Editing a designed minibinder against a DUF1840 domain-containing protein

Target, DUF1840 domain-containing protein from Sutterellaceae: MAVVVFRSKVSGEVIMMRNHVEPVFKEAGIIFHERGAFLAQDLPSIIASLEQVIESIAQSEVPEDEDEAKEKPAMLASVAIKTRFYALLKLLRKASDKGVNVHWEPLT

Starting design, a minibinder: SEEEVKEIEKLLEEIDKLLEKLRKMGDPELDEFIFDVYYFVGTKGKSIEELKAIAKALKEALQ

A model of the two together, with the target as the first chain:
């Protein structure tokens, strides 16, 4: 499935493309099966790990020199990393603040 | 339906590519628009009709 949906009881769902989530979760040490869950008690450490990976990727972004960007496709994809993950981090932070679990599953 | 899910996934892939083309134009006046479209699509834009309208607007912005 090309798309994943993140859900919690305290906020609206967040829809993301799996190919954008998978490499970030892998770097953060998060197992990303087709469906899964984060327990509320684990959310602070999960958020910290994701924020660290996202910030590291964003800081290693190639300057907006078009020639350099074309030579590093993976780095070009990471230019939008903070934008792509904004809604997910907001969902996770609210779930952590309210002490609820988060889960993900394929779009249905 | 399964058909609707496949169409939504296809539209989302198309919109992502259009947003990347728009971002590569490097026009800072579009930065907030690009963010707003990405955020809307990820949180509210599940209607096929809304996604089609967004794709059309992005194509028009690219000329």
């Amino acid at each position: 499935m090309a798309v994943v949906v993140f859900r919690s009881k305290v906020s609206g769902e967040v829809i993301m493309m799996r190919n954008h989530v998978e490499p970030v979760f892998k770097e953060a040490g998060i197992i990303f099966h087709e469906r899964g869950a984060f327990l509320a008690q684990d959310l602070p450490s999960i958020i910290a790990s994701l924020e660290q990976v996202i910030e590291s990727i964003a800081q290693s972004e190639v300057p907006e020199d078009e020639d350099e960007a074309k030579e590093k496709p993976a780095m070009l994809a990471s230019v939008a990393i903070k934008t792509r993950f904004y809604a997910l981090l907001k969902l996770l932070r609210k779930a952590s603040d309210k002490g609820v679990n988060v889960h993900w599953e394929p779009l249905t | 339906s399964e058909e609707e899910v496949k169409e939504i996934e296809k539209l989302l892939e198309e919109i992502d590519k259009l947003l990347e083309k728009l971002r590569k134009m490097g026009d800072p006046e579009l930065d907030e628009f690009i963010f707003d479209v990405y955020y809307f699509v990820g949180t509210k834009g599940k209607s096929i009709e809304e996604l089609k309208a967004i794709a059309k607007a992005l194509k028009e912005a690219l000329q």

Every structure and every effect on binding described here was computed, and none of it has been measured.

1. The first mutant was made from the starting design, which served as the first current lead. It carried Y38W/Y39W, both on the binder's second helix. Tyr38 had packed against the target's Thr83 and Arg84, and Tyr39 against the target's Tyr86 and Ala87. The mutant was a far poorer predicted binder, so the lead stayed. Both tryptophans kept their predecessors' neighbors, and the side chain of binder Arg23 even gained a hydrogen bond to the backbone of target Leu76, while Lys46 no longer packed against target Glu13. Tryptophan is bulkier than tyrosine and lacks its hydroxyl, which may be why matching contacts did not rescue the score.

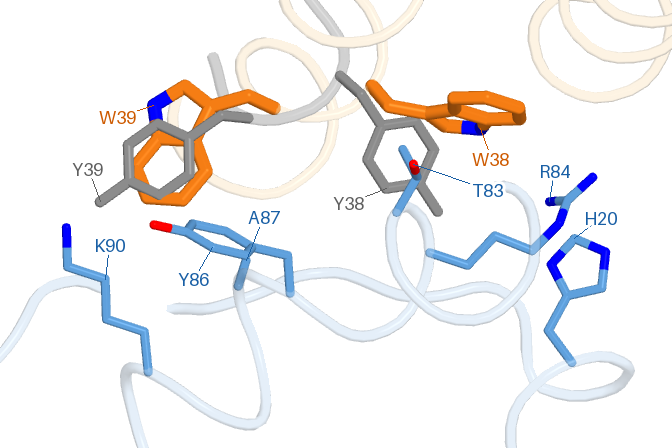
Y38W and Y39W, with the old side chains in gray, the new ones in orange and target residues including Thr83, Arg84, Tyr86 and Ala87 in blue. Throughout, dashed lines are the polar contacts of just the one model drawn; the text goes by what most predictions agree on, which may be fewer bonds.

2. The next mutant carried E9V/F35Q. Glu9, on the binder's first helix, had rested against the target's Ala2 and Val3; Phe35, on the second, had packed against the target's Thr83 and Tyr86. The modelled interface deteriorated badly, and the lead was unchanged. The mutant's placement was too uncertain for its contacts to be read. Glutamine offers neither the ring nor the greasy surface of phenylalanine, a plausible cause, but the loss of charge at position 9 could have contributed too.

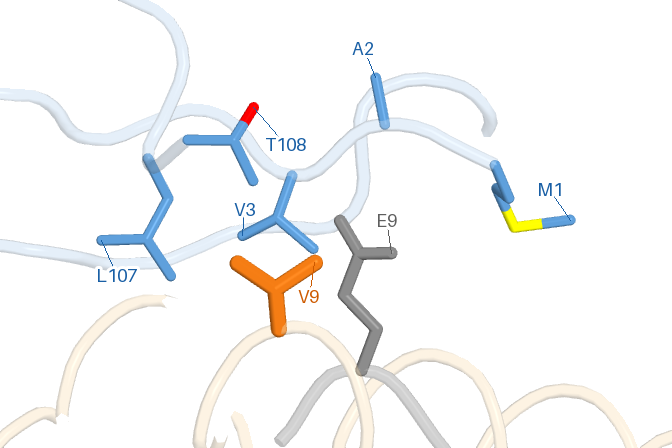
E9V beside target residues Ala2, Val3 and Leu107.

3. K24L/Y38F came next. Lys24, near the end of the binder's first helix, had only grazed target Leu76, while Tyr38 had packed against the target's Thr83 and Arg84. This mutant was strongly disfavored by the calculation and was not carried forward. No trustworthy arrangement emerged from which to list new contacts. Phenylalanine is tyrosine without the hydroxyl, so a missing polar group beside Arg84 may have mattered, though the pair cannot show how much K24L added.

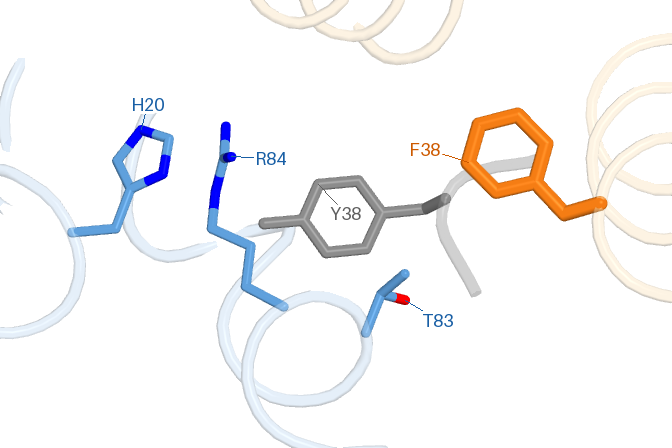
Y38F laid onto the earlier design's pose, near target residues His20, Thr83 and Arg84.

4. In V5T/G42Y, the first edit fell on the binder's first helix, where Val5 had packed against the target's Leu107 and Thr108. The second fell on helix two, where the backbone of Gly42 had formed a hydrogen bond with the backbone of target Ile15. The mutant was inferior by the score, plainly though not drastically, and the lead held. Thr5 made only light contact with its old neighbors. Tyr42 kept the backbone bond and added packing on the target's Ile15 and Met16, yet binder Asp16 and Glu20 both lost their salt bridges with target Arg84. Losing those charge pairs is the likeliest cost, whichever edit brought it about.

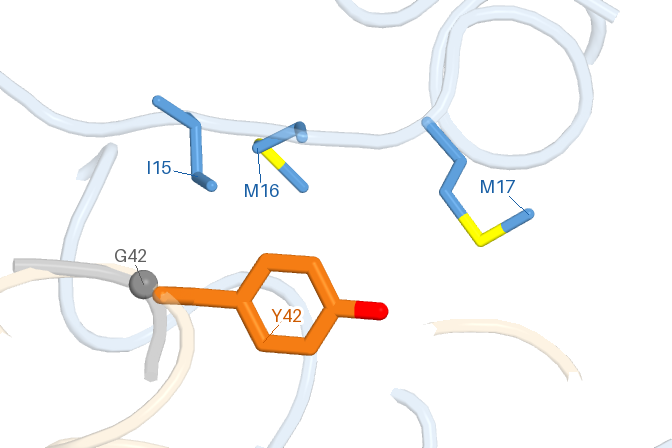
G42Y with target residues Ile15, Met16 and Met17.

5. Y38F/K46R again changed Tyr38, the neighbor of target Thr83 and Arg84, this time together with Lys46. That lysine sits in the loop after the binder's second helix, where it had packed against the target's Glu13 and Ile15 and formed a salt bridge with Glu13. The mutant underperformed severely in silico, leaving the lead in place. Its predicted pose was again unreliable. Arginine preserves the positive charge, so the lost tyrosine hydroxyl is the more natural suspect, but this pairing does not prove it.

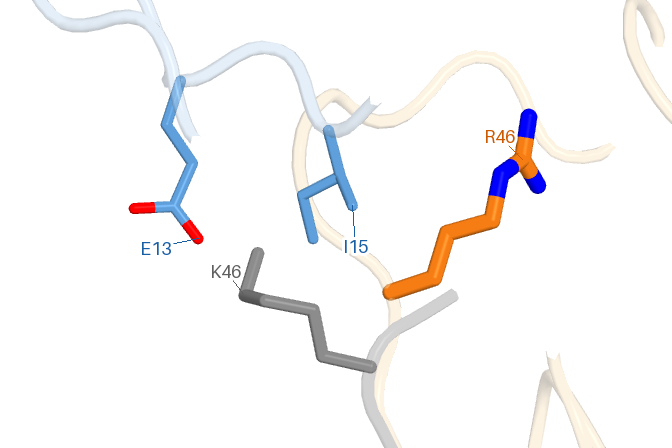
K46R laid onto the earlier design's pose, near target residues Glu13 and Ile15.

6. F35W/Y39L altered two aromatic residues on the binder's second helix. Phe35 had packed against the target's Thr83 and Tyr86, and Tyr39 against Tyr86 and Ala87. By calculation this was a much weaker binder, and the lead did not change. The model settled on no dependable position for either new side chain. One edit enlarged a ring and the other removed one, so a poorer fit around target Tyr86 is a reasonable guess, with the blame undivided.

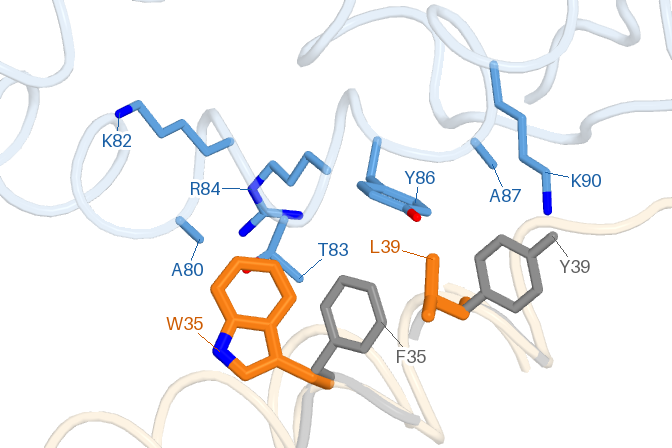
F35W and Y39L laid onto the earlier design's pose, near target residues Thr83, Tyr86 and Ala87.

7. K24L/G42A combined a change at Lys24, which had just brushed target Leu76, with one at Gly42, whose backbone had bonded to that of target Ile15. The mutant outperformed the lead by a wide margin in silico and became the current lead, so both edits were carried forward. Their direct contacts hardly changed: Leu24 still only skimmed Leu76, and Ala42 kept the backbone bond. Lys46 now also packed against target Leu107, although it lay close to the like-charged Arg7 of the target. These contacts do not explain so large a gain. Alanine generally suits a helix better than glycine, which may have helped, but the two edits were never separated.

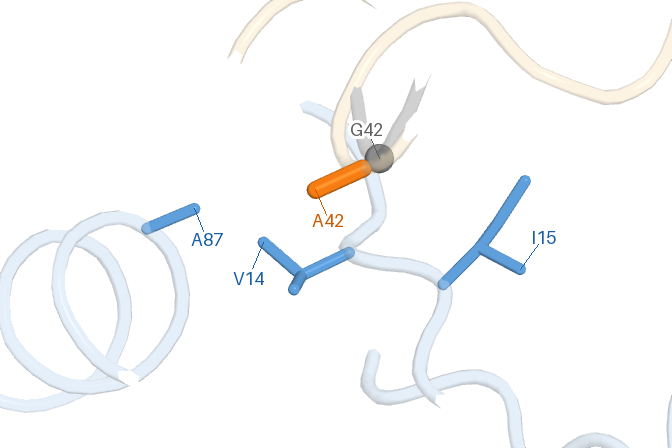
G42A with target residues Val14, Ile15 and Ala87.

8. V5I/K46R was built on the new lead. Val5 had packed against the target's Leu107 and Thr108. Lys46 had packed against Ile15 and Leu107 and paired with Glu13, with target Arg7 nearby. The predicted score stayed about level, and the lead was kept. Ile5 held both of its predecessor's contacts. Arg46 retained the salt bridge with Glu13, remained close to Arg7, and gained a side-chain hydrogen bond to the backbone of target Thr108. Both edits conserved the type of side chain, one greasy and one positively charged, which fits the level result.

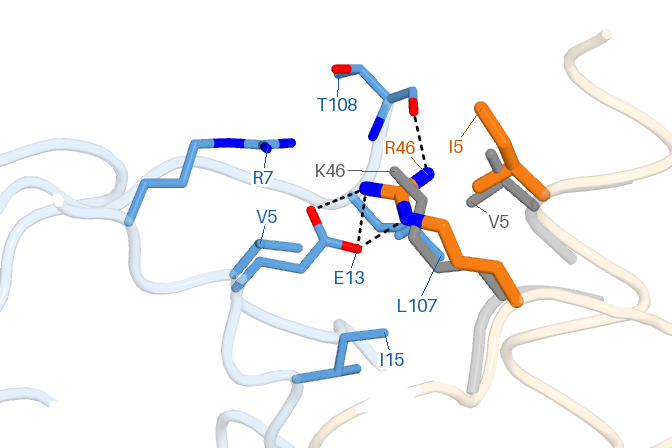
K46R and V5I with target residues Arg7, Glu13, Ile15, Leu107 and Thr108.

9. V5F/D16S paired the position facing the target's Leu107 and Thr108 with Asp16, further along the binder's first helix. Asp16 had packed against target Met17 and formed a salt bridge with target Arg84. The modelled interface deteriorated sharply, and the mutant was dropped. Phe5 still reached Leu107 and Thr108, while Ser16 formed a hydrogen bond with target His20. Lys46 lost its packing on Leu107. Serine has no charge to pair with Arg84, the clearest loss on view, though the larger ring at position 5 may share the blame.

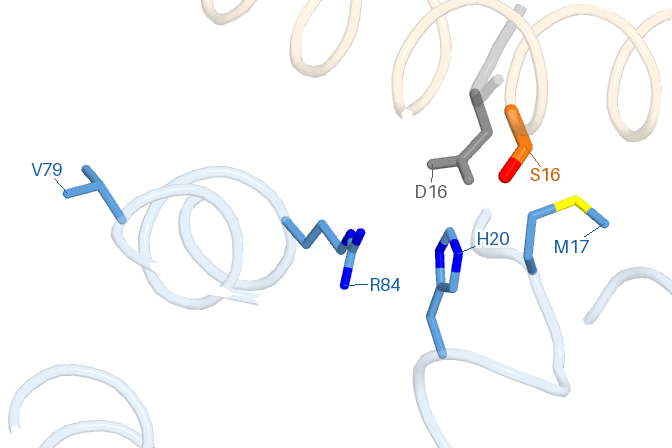
D16S with target residues Met17, His20 and Arg84.

10. L12S/V41H touched both main helices of the binder. Leu12, on the first, had packed against target Val3; Val41, on the second, had made slight contact with target Ile15. The calculation heavily disfavored this mutant, and the lead remained. Its contacts could not be assigned with confidence. Both edits put polar side chains where greasy ones had faced greasy target residues, a likely reason for the drop, but not one that can be pinned on either position.

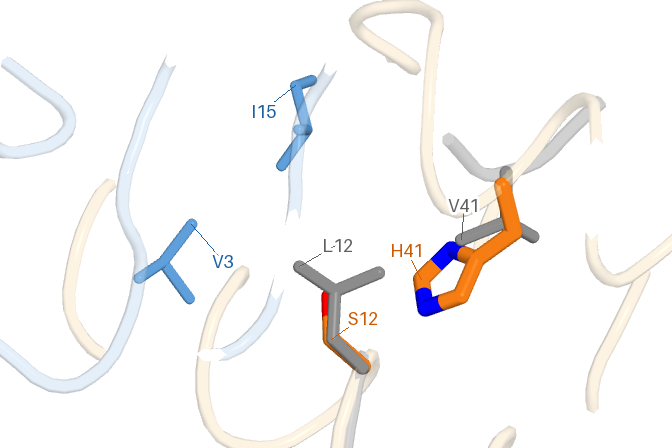
L12S and V41H laid onto the earlier design's pose, near target residues Val3 and Ile15.

11. In Y38L/K46Y, the tyrosine packed against the target's Thr83 and Arg84 changed along with the loop lysine that paired with Glu13 and packed against Ile15 and Leu107. The mutant was a far poorer predicted binder than the lead, which stood. Leu38 packed against the target's Val79 and Thr83, no longer against Arg84. Tyr46 made only faint contact with Glu13. Tyrosine lacks the positive charge that held Glu13, so that lost pairing probably counted, alongside whatever the leucine cost.

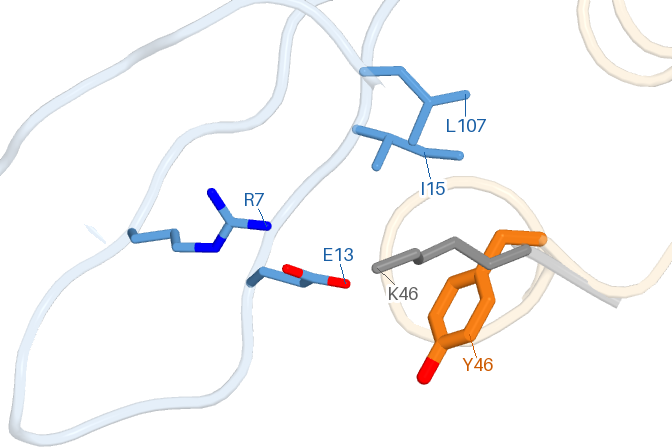
K46Y with target residues Arg7, Glu13, Ile15 and Leu107.

12. E20Q/Y39M changed Glu20, on the binder's first helix, which had formed a salt bridge with target Arg84. It also changed Tyr39, which had packed against the target's Tyr86 and Ala87 and hydrogen-bonded to target Lys90. The mutant was greatly inferior by the score and went no further. Gln20 packed against the target's Ala77 and Ser78, and Met39 still covered Tyr86 and Ala87. Packing therefore survived while the charge pair and the hydrogen bond were lost, and those polar losses are the probable cause.

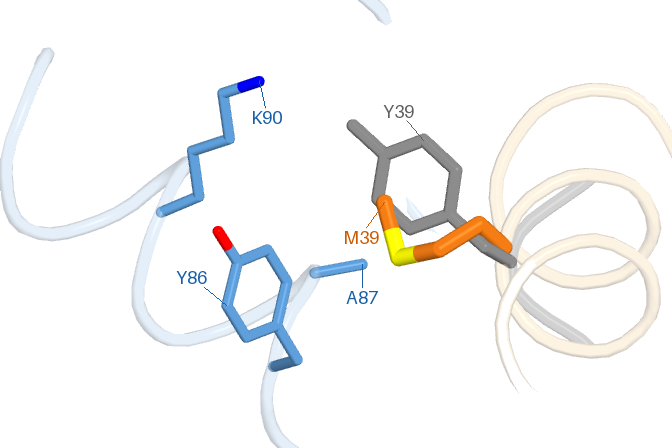
Y39M with target residues Tyr86, Ala87 and Lys90.

13. V5W/E20Y replaced the valine against the target's Leu107 and Thr108 and the glutamate paired with target Arg84. The outcome was a steep fall in predicted binding, and the lead was retained. Trp5 kept both old neighbors, but nearby Ile8 of the binder lost its packing on Leu107. Tyr20 only touched the edge of target Ala77. Tyrosine cannot replace glutamate's negative charge opposite Arg84, which may account for part of the loss; the bulk of tryptophan may account for more.

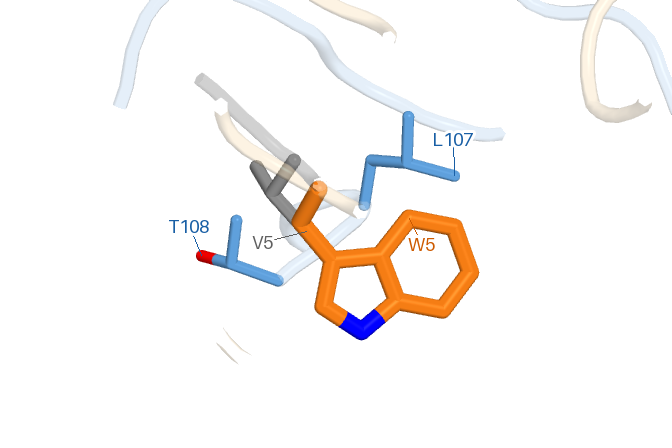
V5W with target residues Leu107 and Thr108.

14. E20D/A42V changed the same glutamate, partner of target Arg84, and Ala42, whose backbone bonded to that of target Ile15. The result was essentially a tie in silico, and the lead was not replaced. Asp20 kept the salt bridge, packed against target Ser78, and gained a side-chain hydrogen bond to the backbone of target Val79. Val42 kept its backbone bond and packed lightly onto Ile15. Arg23 picked up contact with Ser78, while Lys46 lost its packing on Leu107. Aspartate preserves the negative charge, which would explain why little changed.

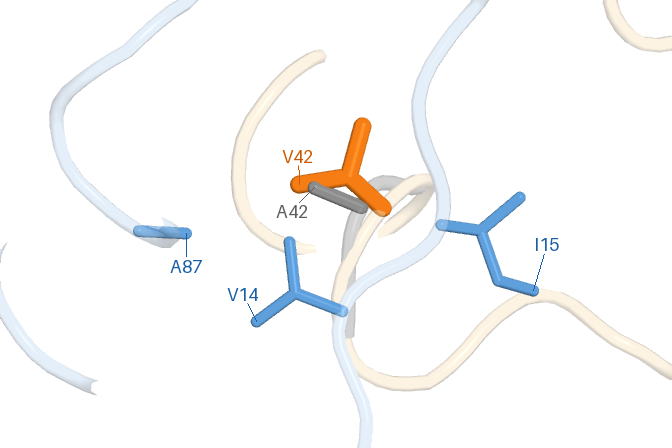
A42V with target residues Val14, Ile15 and Ala87.

15. L12I/A57E joined a change at Leu12, which had packed against target Val3, to one at Ala57, on the binder's third helix, which had no lasting contact with the target. The mutant was favored by the calculation, a clear gain, and became the current lead with both edits carried forward. Ile12 packed against target Met17 as well as Val3, while Glu57 still touched nothing steadily. The added greasy contact is the likeliest source of the gain, though an indirect effect of A57E cannot be ruled out.

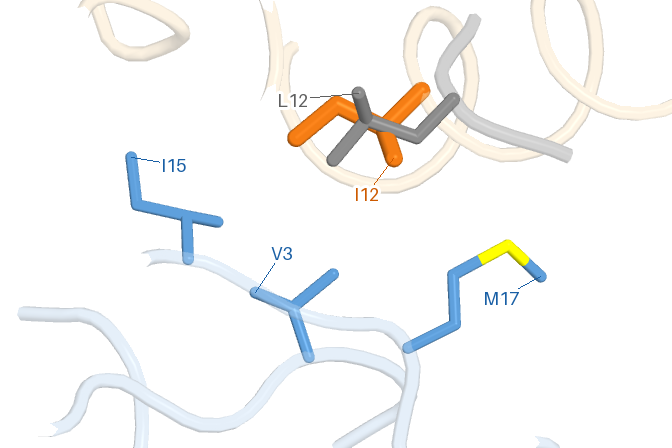
L12I with target residues Val3, Ile15 and Met17.

16. Y39M/T43N, made from this newer lead, changed the tyrosine packed against the target's Tyr86 and Ala87 and, one helical turn on, Thr43, which had lightly touched the target's Glu13 and Ala87. The mutant was much the poorer predicted binder, and the lead survived. Met39 packed against Thr83 and Tyr86 instead, and Asn43 remained a marginal contact. Asp16 gained a hydrogen bond to target His20, but Arg23 lost its side-chain bond to the backbone of Leu76. Methionine has neither tyrosine's ring nor its hydroxyl, a likely but unisolated cause.

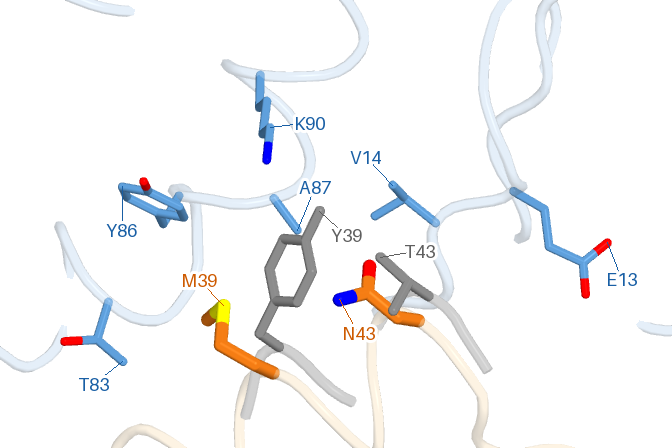
Y39M and T43N with target residues Glu13, Thr83, Tyr86 and Ala87.

17. K10R/Y38N combined Lys10, on the binder's first helix without steady target contact, with Tyr38, packed against the target's Thr83 and Arg84. The mutant was on a par with the lead by the score, so nothing was carried forward. Arg10 still made no lasting contact. Asn38 packed only against Thr83, but Leu24 gained packing on target Ala77, and Ile34 on target Val79. Those new greasy contacts may have offset the smaller side chain at position 38.

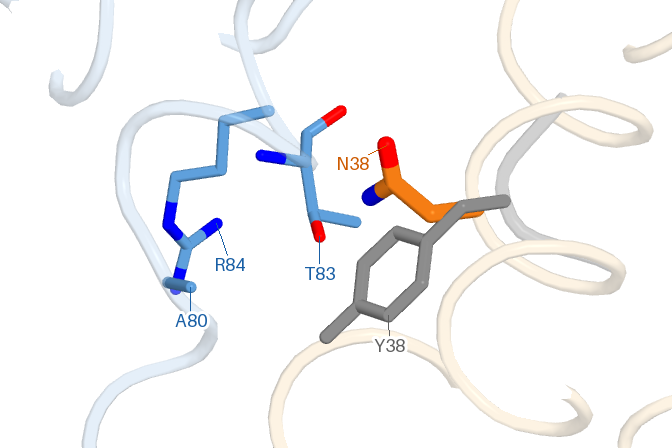
Y38N with target residues Ala80, Thr83 and Arg84.

18. Y38N/K46R put the same asparagine in place of the tyrosine against Thr83 and Arg84, now with arginine replacing the lysine that paired with Glu13 and packed against Glu13, Ile15 and Leu107. The modelled interface was plainly worse, and the lead stayed. Asn38 again reached only Thr83. Arg46 kept the salt bridge and Ile15 but no longer packed against Leu107. Reduced packing at both positions could explain the decline, though why this pair fared worse than the previous one is not clear from the contacts.

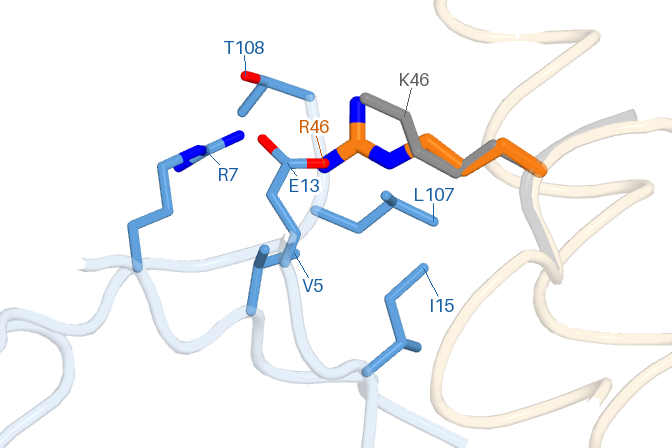
K46R with target residues Arg7, Glu13, Ile15, Leu107 and Thr108.

19. F35Y/G45A changed the phenylalanine packed against the target's Thr83 and Tyr86, along with Gly45, a loop residue that had barely met target Ile15. The mutant underperformed the lead by a large margin in silico and was not adopted. Tyr35 kept both of its neighbors, and Ala45 had no steady contact. Lys46, next in the chain, lost its packing on Glu13 and Ile15, while Arg23 gained contact with Ser78. A hydroxyl added where a purely greasy ring had sat may be unwelcome, but G45A could equally have disturbed the loop.

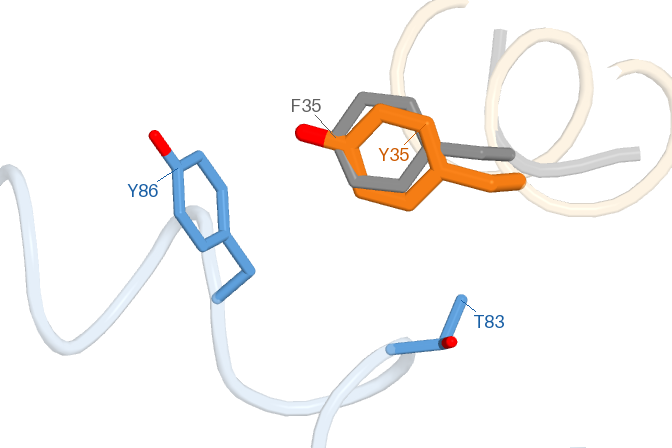
F35Y with target residues Thr83 and Tyr86.

The lead left standing carried K24L/G42A and L12I/A57E, and was predicted to bind far better than the starting design.

Final design: SEEEVKEIEKLIEEIDKLLEKLRLMGDPELDEFIFDVYYFVATKGKSIEELKAIAKELKEALQ

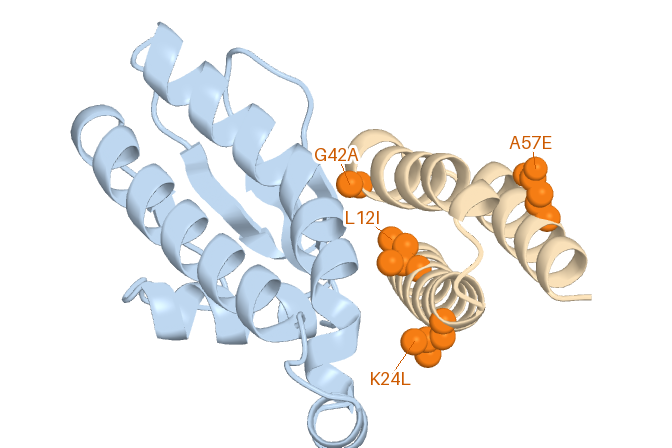
The whole final complex, with the target in pale blue, the binder in pale orange and the side chains that differ from the start as orange spheres.

Taken together, the predictions favored a binder that meets this target with two helices and the loop that follows them. On the first helix, position 5 called for a mid-sized greasy side chain against the target's Leu107 and Thr108: valine and isoleucine scored alike, while mutants with threonine, phenylalanine or tryptophan there fell behind. Position 12 favored isoleucine against Val3 and Met17, and a mutant with serine there did badly. Positions 16 and 20 appeared to need negative charge for target Arg84. Aspartate could stand in for glutamate at 20, but mutants with neutral replacements at either position scored far lower.

On the second helix, phenylalanine at 35 and tyrosine at 39 were the safest choices around target Tyr86, since every mutant that changed either one lost heavily, even when packing survived. Position 38 favored tyrosine. Asparagine was tolerated once and worse once, while mutants with phenylalanine, leucine or tryptophan fared much worse, which hints that a modest polar group matters there. Position 42 favored a small residue beside Ile15: alanine came with a large gain, valine with no change and tyrosine with a loss. In the loop, position 46 favored a positive charge facing Glu13, with lysine the safer choice, because arginine's results depended on its partner edit.

What to avoid, on these predictions, is removing the charges that face Arg84 and Glu13, putting polar groups on the greasy patch around Val3, and trading the aromatic residues near Tyr86 for others merely because they fill similar space. Since all the edits came in pairs, these lessons remain inferences, strongest where several different partners gave the same answer.